A tyrosine sits one place from the end of this target's chain, on a loop beside a set of strands, offering a binder both an aromatic ring and hydrogen-bonding partners. The target is a DUF6504 domain-containing protein from Clostridia, and the binder is a nanobody.

Target sequence: MEPTKLRVEWNKKRTPRFCWQGKWYTVQAMLDRWKDTGEWWKGDTPKLFLRLLAGQGVWEVYRDLQSGEWFLYRRYD

Starting nanobody: QVQLQESGGGLVQAGGSLRLSCAVSGIPSSRLRNYWYRQAPGKQRELVAIITSGGSAFYADSAKGRFTISRDNTKNTVYLQMDNLKPEDTAVYYCNAARRRDSYWGQGTQVTVSS

Predicted structure:
């Protein structure tokens, strides 16, 4: 599946949130955080993963550390 | 190898109570974040409750005030106490445990609430 790019707003001055499919989700908690470099020799870039509680569900997102862009990785709902 | 096994489901009348258990093997449950989900036939799976490794709990709106998640580290078991059950609580309940990239699911336990 193609990675879904996210718009994010989690800088300092407001409650963290992200936009997916035109809808904003407020982050209630960060449940986990980890880095993964993947198979860099095959073109994977290093990524920072977050597991978030937002809305009524659990979301896994990552930042591509080379591009600085954020993507949806997985939803549990 | 990590395994999760749910138990405690069954048939109960509306207004009744059930306690679900999720037995964790292969890793101390205190190293994981534990979740209860449920899925009614034909519906999307939905989050019910979370307990963090530090013991904090979060609840979906449908569960607040009626359900309580807890963990007994000596038994390596996570519980969901469900009180004041309603027919709309009827679903298969799944235990999920996750830490970083690792995520594990049980096979589920059926809860049926009759009116």

All structures and binding effects here are computed, not measured. Residues are numbered sequentially along each chain, without an antibody numbering scheme.

That tyrosine is Y76. The starting nanobody surrounds it with framework residues Y37, R45 and W105, plus S103 of CDR3. Also in CDR3, R100 and R101 lie against target W34, while CDR1 and CDR2 cover a hydrophobic patch made of target A29, L31, L53 and V58. Each variant is built on the best design so far, called the baseline, and compared with it.

## Two glutamates in CDR3

Does the variant with A98→E and S103→E bind better or worse than the starting design? Far worse, by prediction. Binder S103 hydrogen-bonds to target Y76 and rests against it, while A98 only grazes target R51. With the glutamates, the nanobody cannot be placed reliably. Long, charged side chains may fit poorly here, even near an arginine.

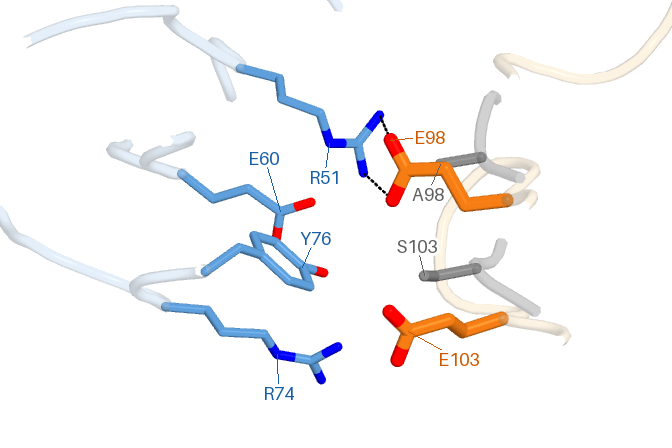
A98→E and S103→E near target R51 and Y76, with old side chains gray, new ones orange and target residues blue. Dashes in these pictures mark polar contacts in a single prediction; the text goes by what most predictions agree on, which may be fewer bonds.

## A tryptophan at 100

In which direction do I50→V, R100→W and D102→Q push predicted binding? Downward. In CDR2, the shorter valine keeps target L31 but no longer reaches L53. The tryptophan repeats arginine's backbone hydrogen bonds to target D32 and R51 and its contact with W34. Meanwhile binder R101 slips off W34, and position 102 loses a faint touch on R51. Thinner packing may explain the drop.

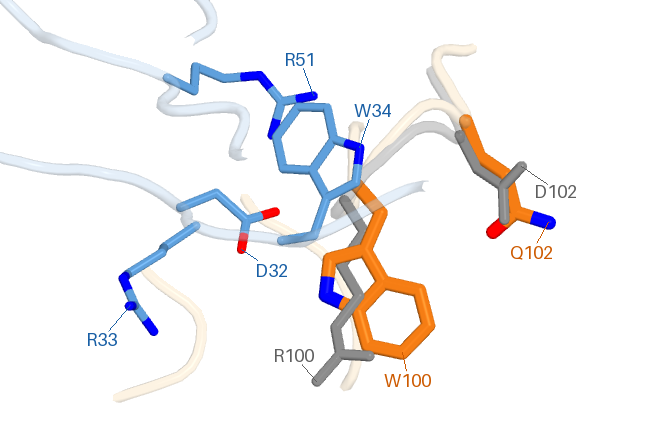
R100→W and D102→Q beside target D32, W34 and R51.

## Two hydroxyls and a leucine

Do A57→L, F58→Y and A98→T improve binding? Yes, the prediction improves, and all three enter the baseline. Where alanine hardly reached target R51, threonine hydrogen-bonds to it and nestles against both R51 and Y76. In CDR2, Y58 adds target L31 to phenylalanine's contacts with A29 and L53, while position 57 stays off the interface. Both the threonine and the tyrosine plausibly help, but their shares cannot be separated.

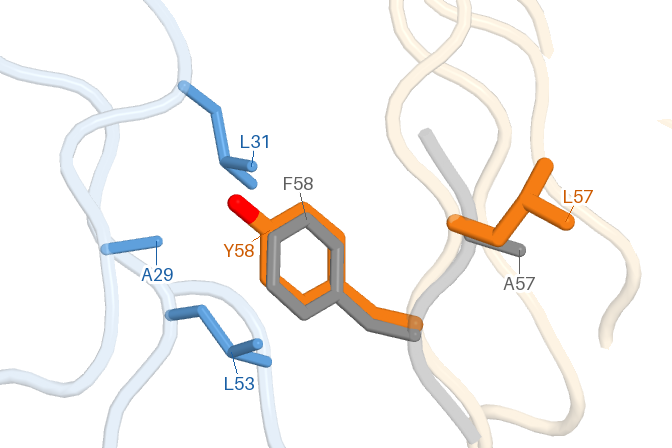
F58→Y and A57→L with target A29, L31 and L53.

## Trimming 59 and 103

Does the variant with Y59→S and S103→G show enhanced affinity? No, its computed affinity is greatly diminished. Position 59 in CDR2 has no lasting target contact either way. Glycine, however, gives up serine's hydrogen bond and packing with target Y76, and binder Y58 loses target L31. The missing serine is the likelier cause, though Y59 could matter indirectly.

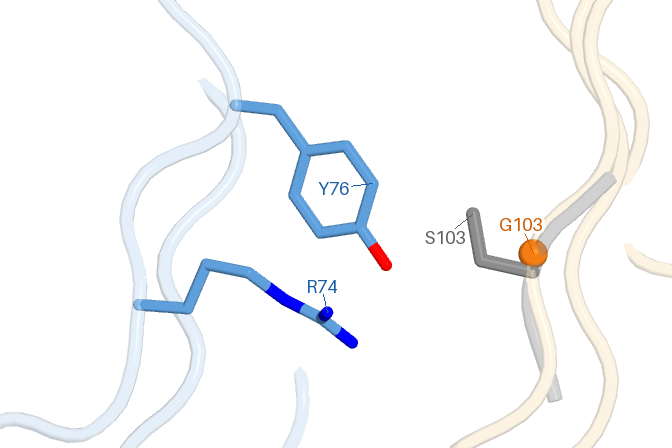
S103→G next to target R74 and Y76.

## One mutation in each CDR

Do Y35→Q, Y59→H and R99→Y undermine what the baseline does well? Yes, predicted binding suffers badly. Binder Y35 leans on target V58, which glutamine scarcely reaches. Position 59 remains out of contact, and 99 loses its light touch on target D32.

The interface also shifts. Binder R101 picks up target F49, Y73 and R74, but binder R33 and R100 lose hydrogen bonds to target L31 and D32 respectively, and binder I50 leaves L53. The gains apparently fail to cover the losses.

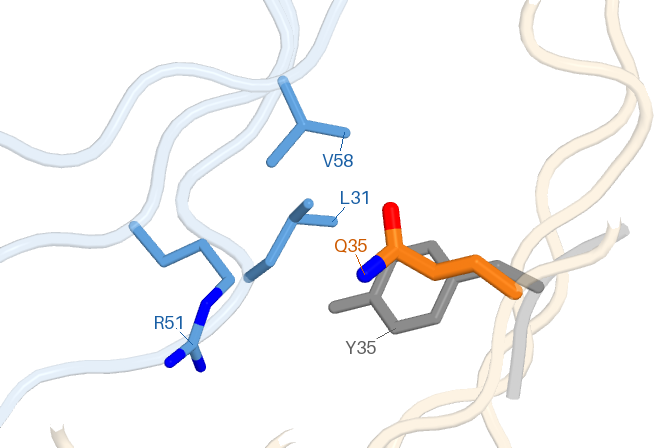
Y35→Q among target L31, R51 and V58.

## Hydrophobic residues at 35 and 96

Would a nanobody with Y35→I and N96→F bind better or worse? It is expected to bind much worse. At the base of CDR3, phenylalanine presses on target Y76, which asparagine only brushed, but binder T98 loses its own contact there. Isoleucine also largely lets go of target V58. The new ring may simply displace a useful partner of Y76.

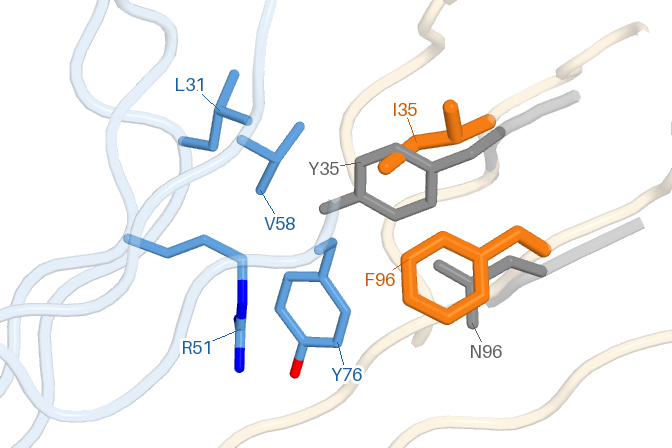
Y35→I and N96→F with target V58 and Y76.

## Tryptophan and methionine in CDR3

Which way do T98→W and R101→M move binding? Steeply downward in the prediction, with no dependable bound arrangement. The mutations remove threonine's hydrogen bond to target R51 and arginine's salt bridge to target D36. Tryptophan is probably too bulky for the space by R51 and Y76, although it is not tested alone.

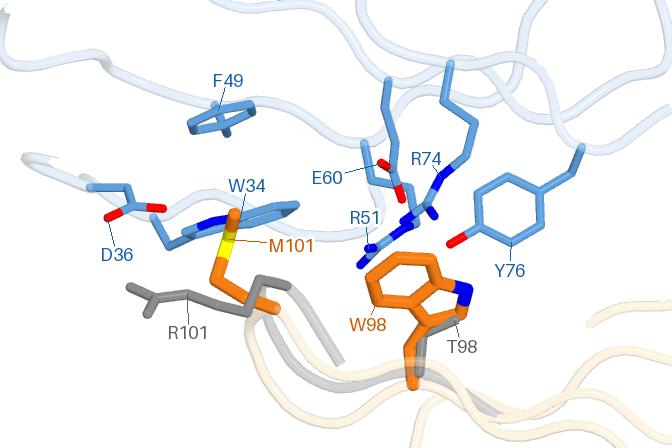
T98→W and R101→M laid onto the baseline's pose, near target W34, D36, R51 and Y76.

## Positions 50, 100 and 103

Is the combination of I50→Y, R100→Q and S103→P an improvement? No, it is a large predicted regression, and how it would dock is unclear. Proline lacks the hydroxyl that serine offers target Y76, and it constrains the backbone. Tyrosine may also crowd target L31 and L53, where isoleucine fits, while glutamine replaces a side chain resting on target W34.

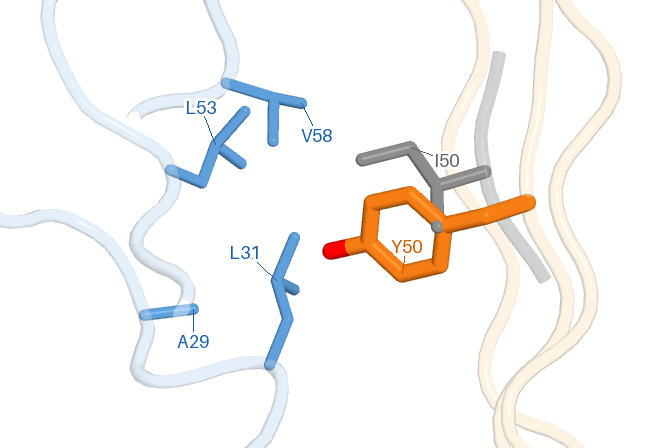
I50→Y facing target A29, L31, L53 and V58.

## Moving a ring within CDR2

Do I50→F and Y58→V enhance affinity? No, modelled affinity falls sharply, and no convincing complex emerges. In the baseline, Y58 spans target A29, L31 and L53, with I50 sharing the leucines. Both replacements are hydrophobic, which suggests that this patch cares about shape and reach as well as greasiness.

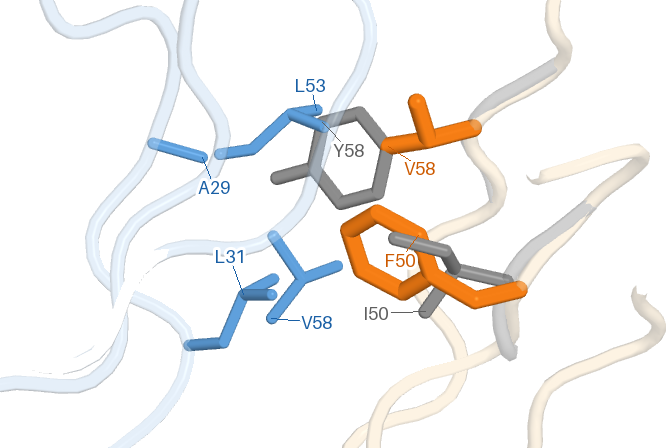
I50→F and Y58→V overlaid on the baseline's pose, with target A29, L31 and L53.

## Charges at 58 and 103

Do Y58→R and S103→E undercut the baseline? Yes, severely, according to the prediction, which cannot settle on a binding mode. Arginine would bring a charge to the target's hydrophobic patch in place of a ring, and glutamate again replaces the compact serine at target Y76. Either could be responsible.

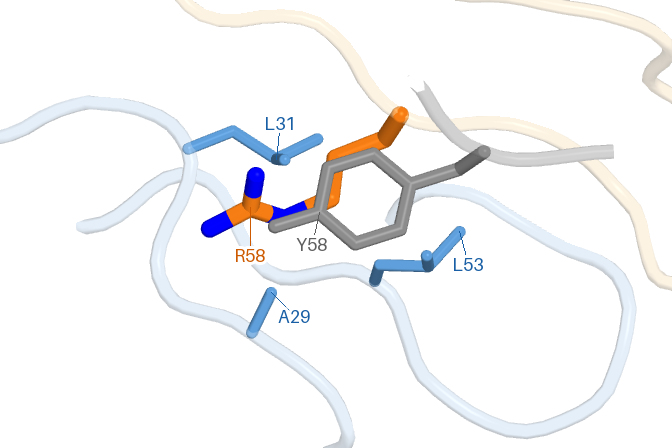
Y58→R beside target A29, L31 and L53.

## Replacing two arginines

Does the variant with R100→G and R101→P bind better or worse? Better, in the prediction, and it becomes the baseline. Glycine keeps the hydrogen bonds to target D32 and R51, since they need only backbone. Proline maintains the contact with target W34.

The salt bridge to target D36 disappears, as does the packing of binder 100 on W34 and binder Y58 on L31, so contacts alone do not explain the gain. Perhaps glycine and proline favor a turn that presents the backbone well.

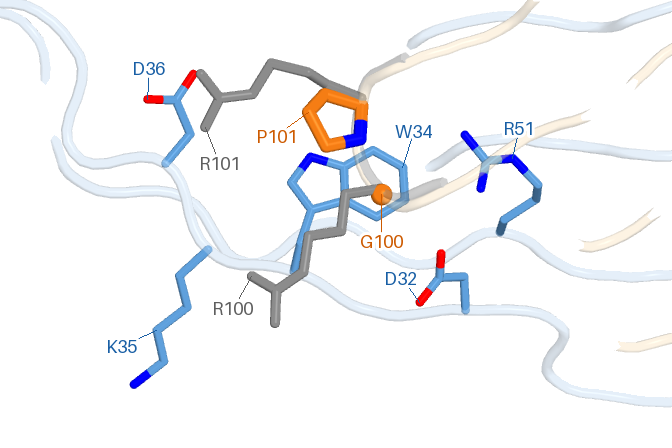
R100→G and R101→P with target D32, W34, D36 and R51.

## An aspartate and a serine

Where do G54→D and T98→S send computed binding? Downward. Position 54 in CDR2 makes no sustained target contact before or after. Serine preserves the hydrogen bond to target R51 but loses the packing against R51 and Y76, suggesting that threonine's methyl group fills useful space.

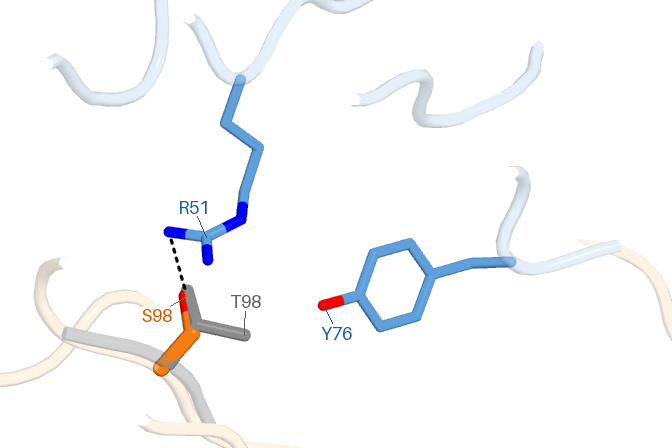
T98→S near target R51 and Y76.

## Glutamine and histidine

Do Y35→Q and G100→H make a better binder? No, they bring a major predicted setback, without a trustworthy pose. Glutamine removes the ring that meets target V58, and histidine adds bulk where the binder's backbone bonds to target D32 and R51. It may disturb the loop's shape, but the two effects cannot be told apart.

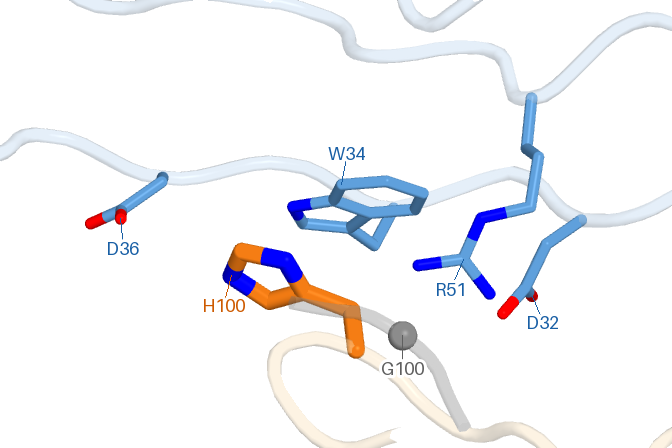
G100→H alongside target D32, W34 and R51.

## Smaller side chains in CDR1

Does the variant with R33→T and Y35→S have higher affinity than the baseline? Yes, predicted affinity rises, and both mutations carry forward. Binder R33 had a hydrogen bond to the backbone of target L31, plus packing and a salt bridge with D32. Threonine merely skims L31, and S35 no longer reaches target V58.

Binder Y58 regains L31, but I50 loses both target leucines and T98 loses its hydrogen bond to target R51. These contacts do not account for the improvement. Smaller side chains might let the rest of the interface seat more comfortably.

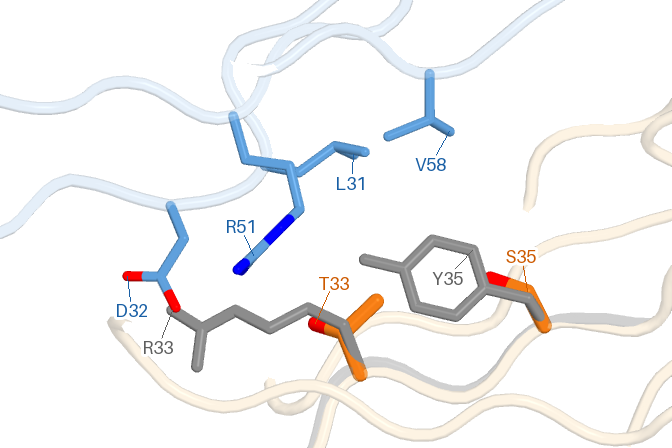
Binder R33→T and Y35→S with target L31, D32 and V58.

## Larger side chains in CDR3

Do G100→M and S103→Y erode the baseline's hold? Yes, the modelled loss is large, and the nanobody's placement becomes uncertain. Both mutations enlarge small residues that hydrogen-bond to the target, G100 at D32 and R51, and S103 at Y76. Tyrosines can stack, but there may be no room for that here.

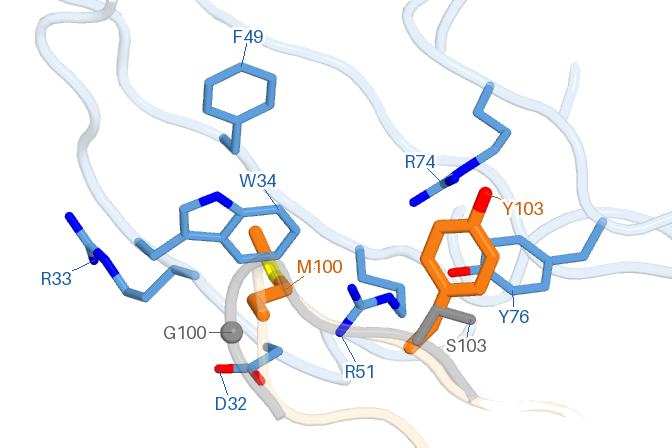
G100→M and S103→Y superimposed on the baseline's pose, near target D32, W34, R51 and Y76.

## Aromatics at 58 and 100

Is binding better or worse with Y58→F and G100→W? Far worse, as computed, with no reliable complex to inspect. Phenylalanine reached target A29 and L53 in the starting design, though not L31 as tyrosine does. Tryptophan kept the backbone bonds to target D32 and R51 in an earlier variant, so it may be harder to accommodate now that proline follows it. Neither mutation can be singled out.

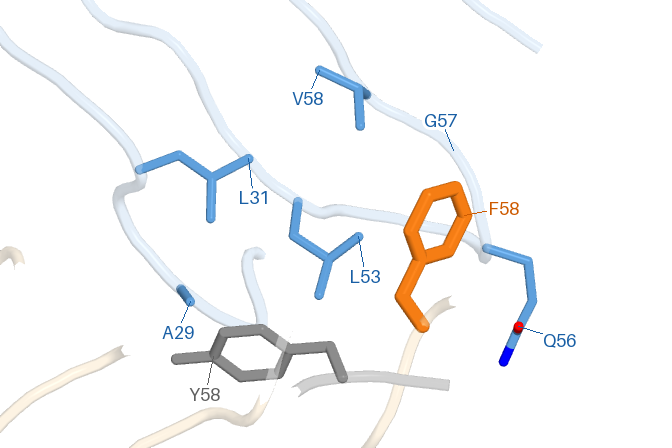
Y58→F against target A29, L31 and L53.

## Positions 58, 98 and 99

In which direction do Y58→M, T98→D and R99→K take binding? Far downward, by prediction, leaving the docking unresolved. Methionine replaces the ring on the target's hydrophobic patch with a flexible chain, and aspartate puts a charge where threonine fits against target R51 and Y76. These seem likelier causes than the conservative change to R99, which only brushes target D32 and R51.

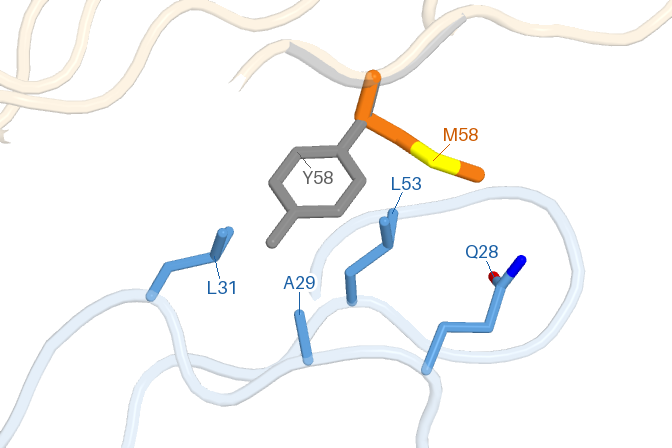
Y58→M placed on the baseline's pose, with target A29, L31 and L53.

## Lysine and phenylalanine

Do G100→K and P101→F improve on the baseline? No, predicted binding declines. Lysine retains the backbone hydrogen bonds and adds contact with target W34. Phenylalanine extends beyond proline's W34 to target D36, F49 and Y73, and binder I50 recovers target L31. The broader interface does not explain a decline, so the loop shape allowed by glycine and proline may matter more.

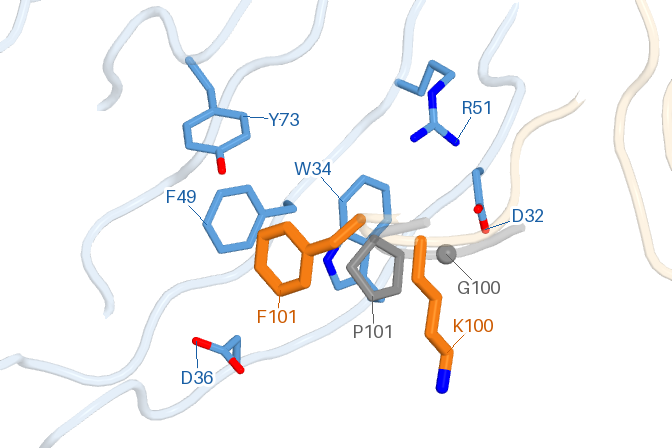
P101→F and G100→K among target W34, D36, F49 and Y73.

## What this target wants

The best design carries R33→T, Y35→S, A57→L, F58→Y, A98→T, R100→G and R101→P. It is predicted to bind far better than the start, with a confidently modelled interface.

Final nanobody: QVQLQESGGGLVQAGGSLRLSCAVSGIPSSRLTNSWYRQAPGKQRELVAIITSGGSLYYADSAKGRFTISRDNTKNTVYLQMDNLKPEDTAVYYCNATRGPDSYWGQGTQVTVSS

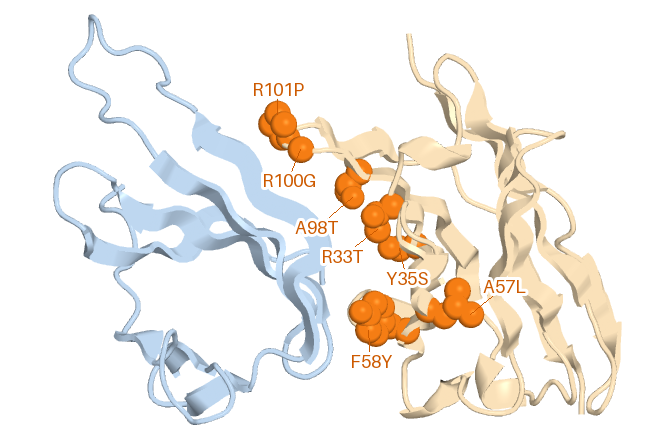
The whole final complex, with the target pale blue, the binder pale orange and side chains that differ from the start as orange spheres.

The predictions favor a close fit around target Y76. Binder Y37 and W105 supply aromatic packing, R45 bonds to its backbone, and S103 provides a small hydrogen-bonding side chain. Compact, branched T98 touches both Y76 and target R51. Along the strands, the preferred binder has glycine at 100, bonding through its backbone to target D32 and R51, proline at 101 against target W34, and tyrosine at 58 across target A29, L31 and L53. Small polar residues at binder 33 and 35 are favored as a pair.

The predictions argue against replacing binder S103, putting acidic or bulky residues at 98, enlarging G100, adding a ring at 50 or removing the one at 58. Every variant combines mutations, so these preferences remain inferences. Across them, a snug fit appears to count for more than extra contacts or salt bridges.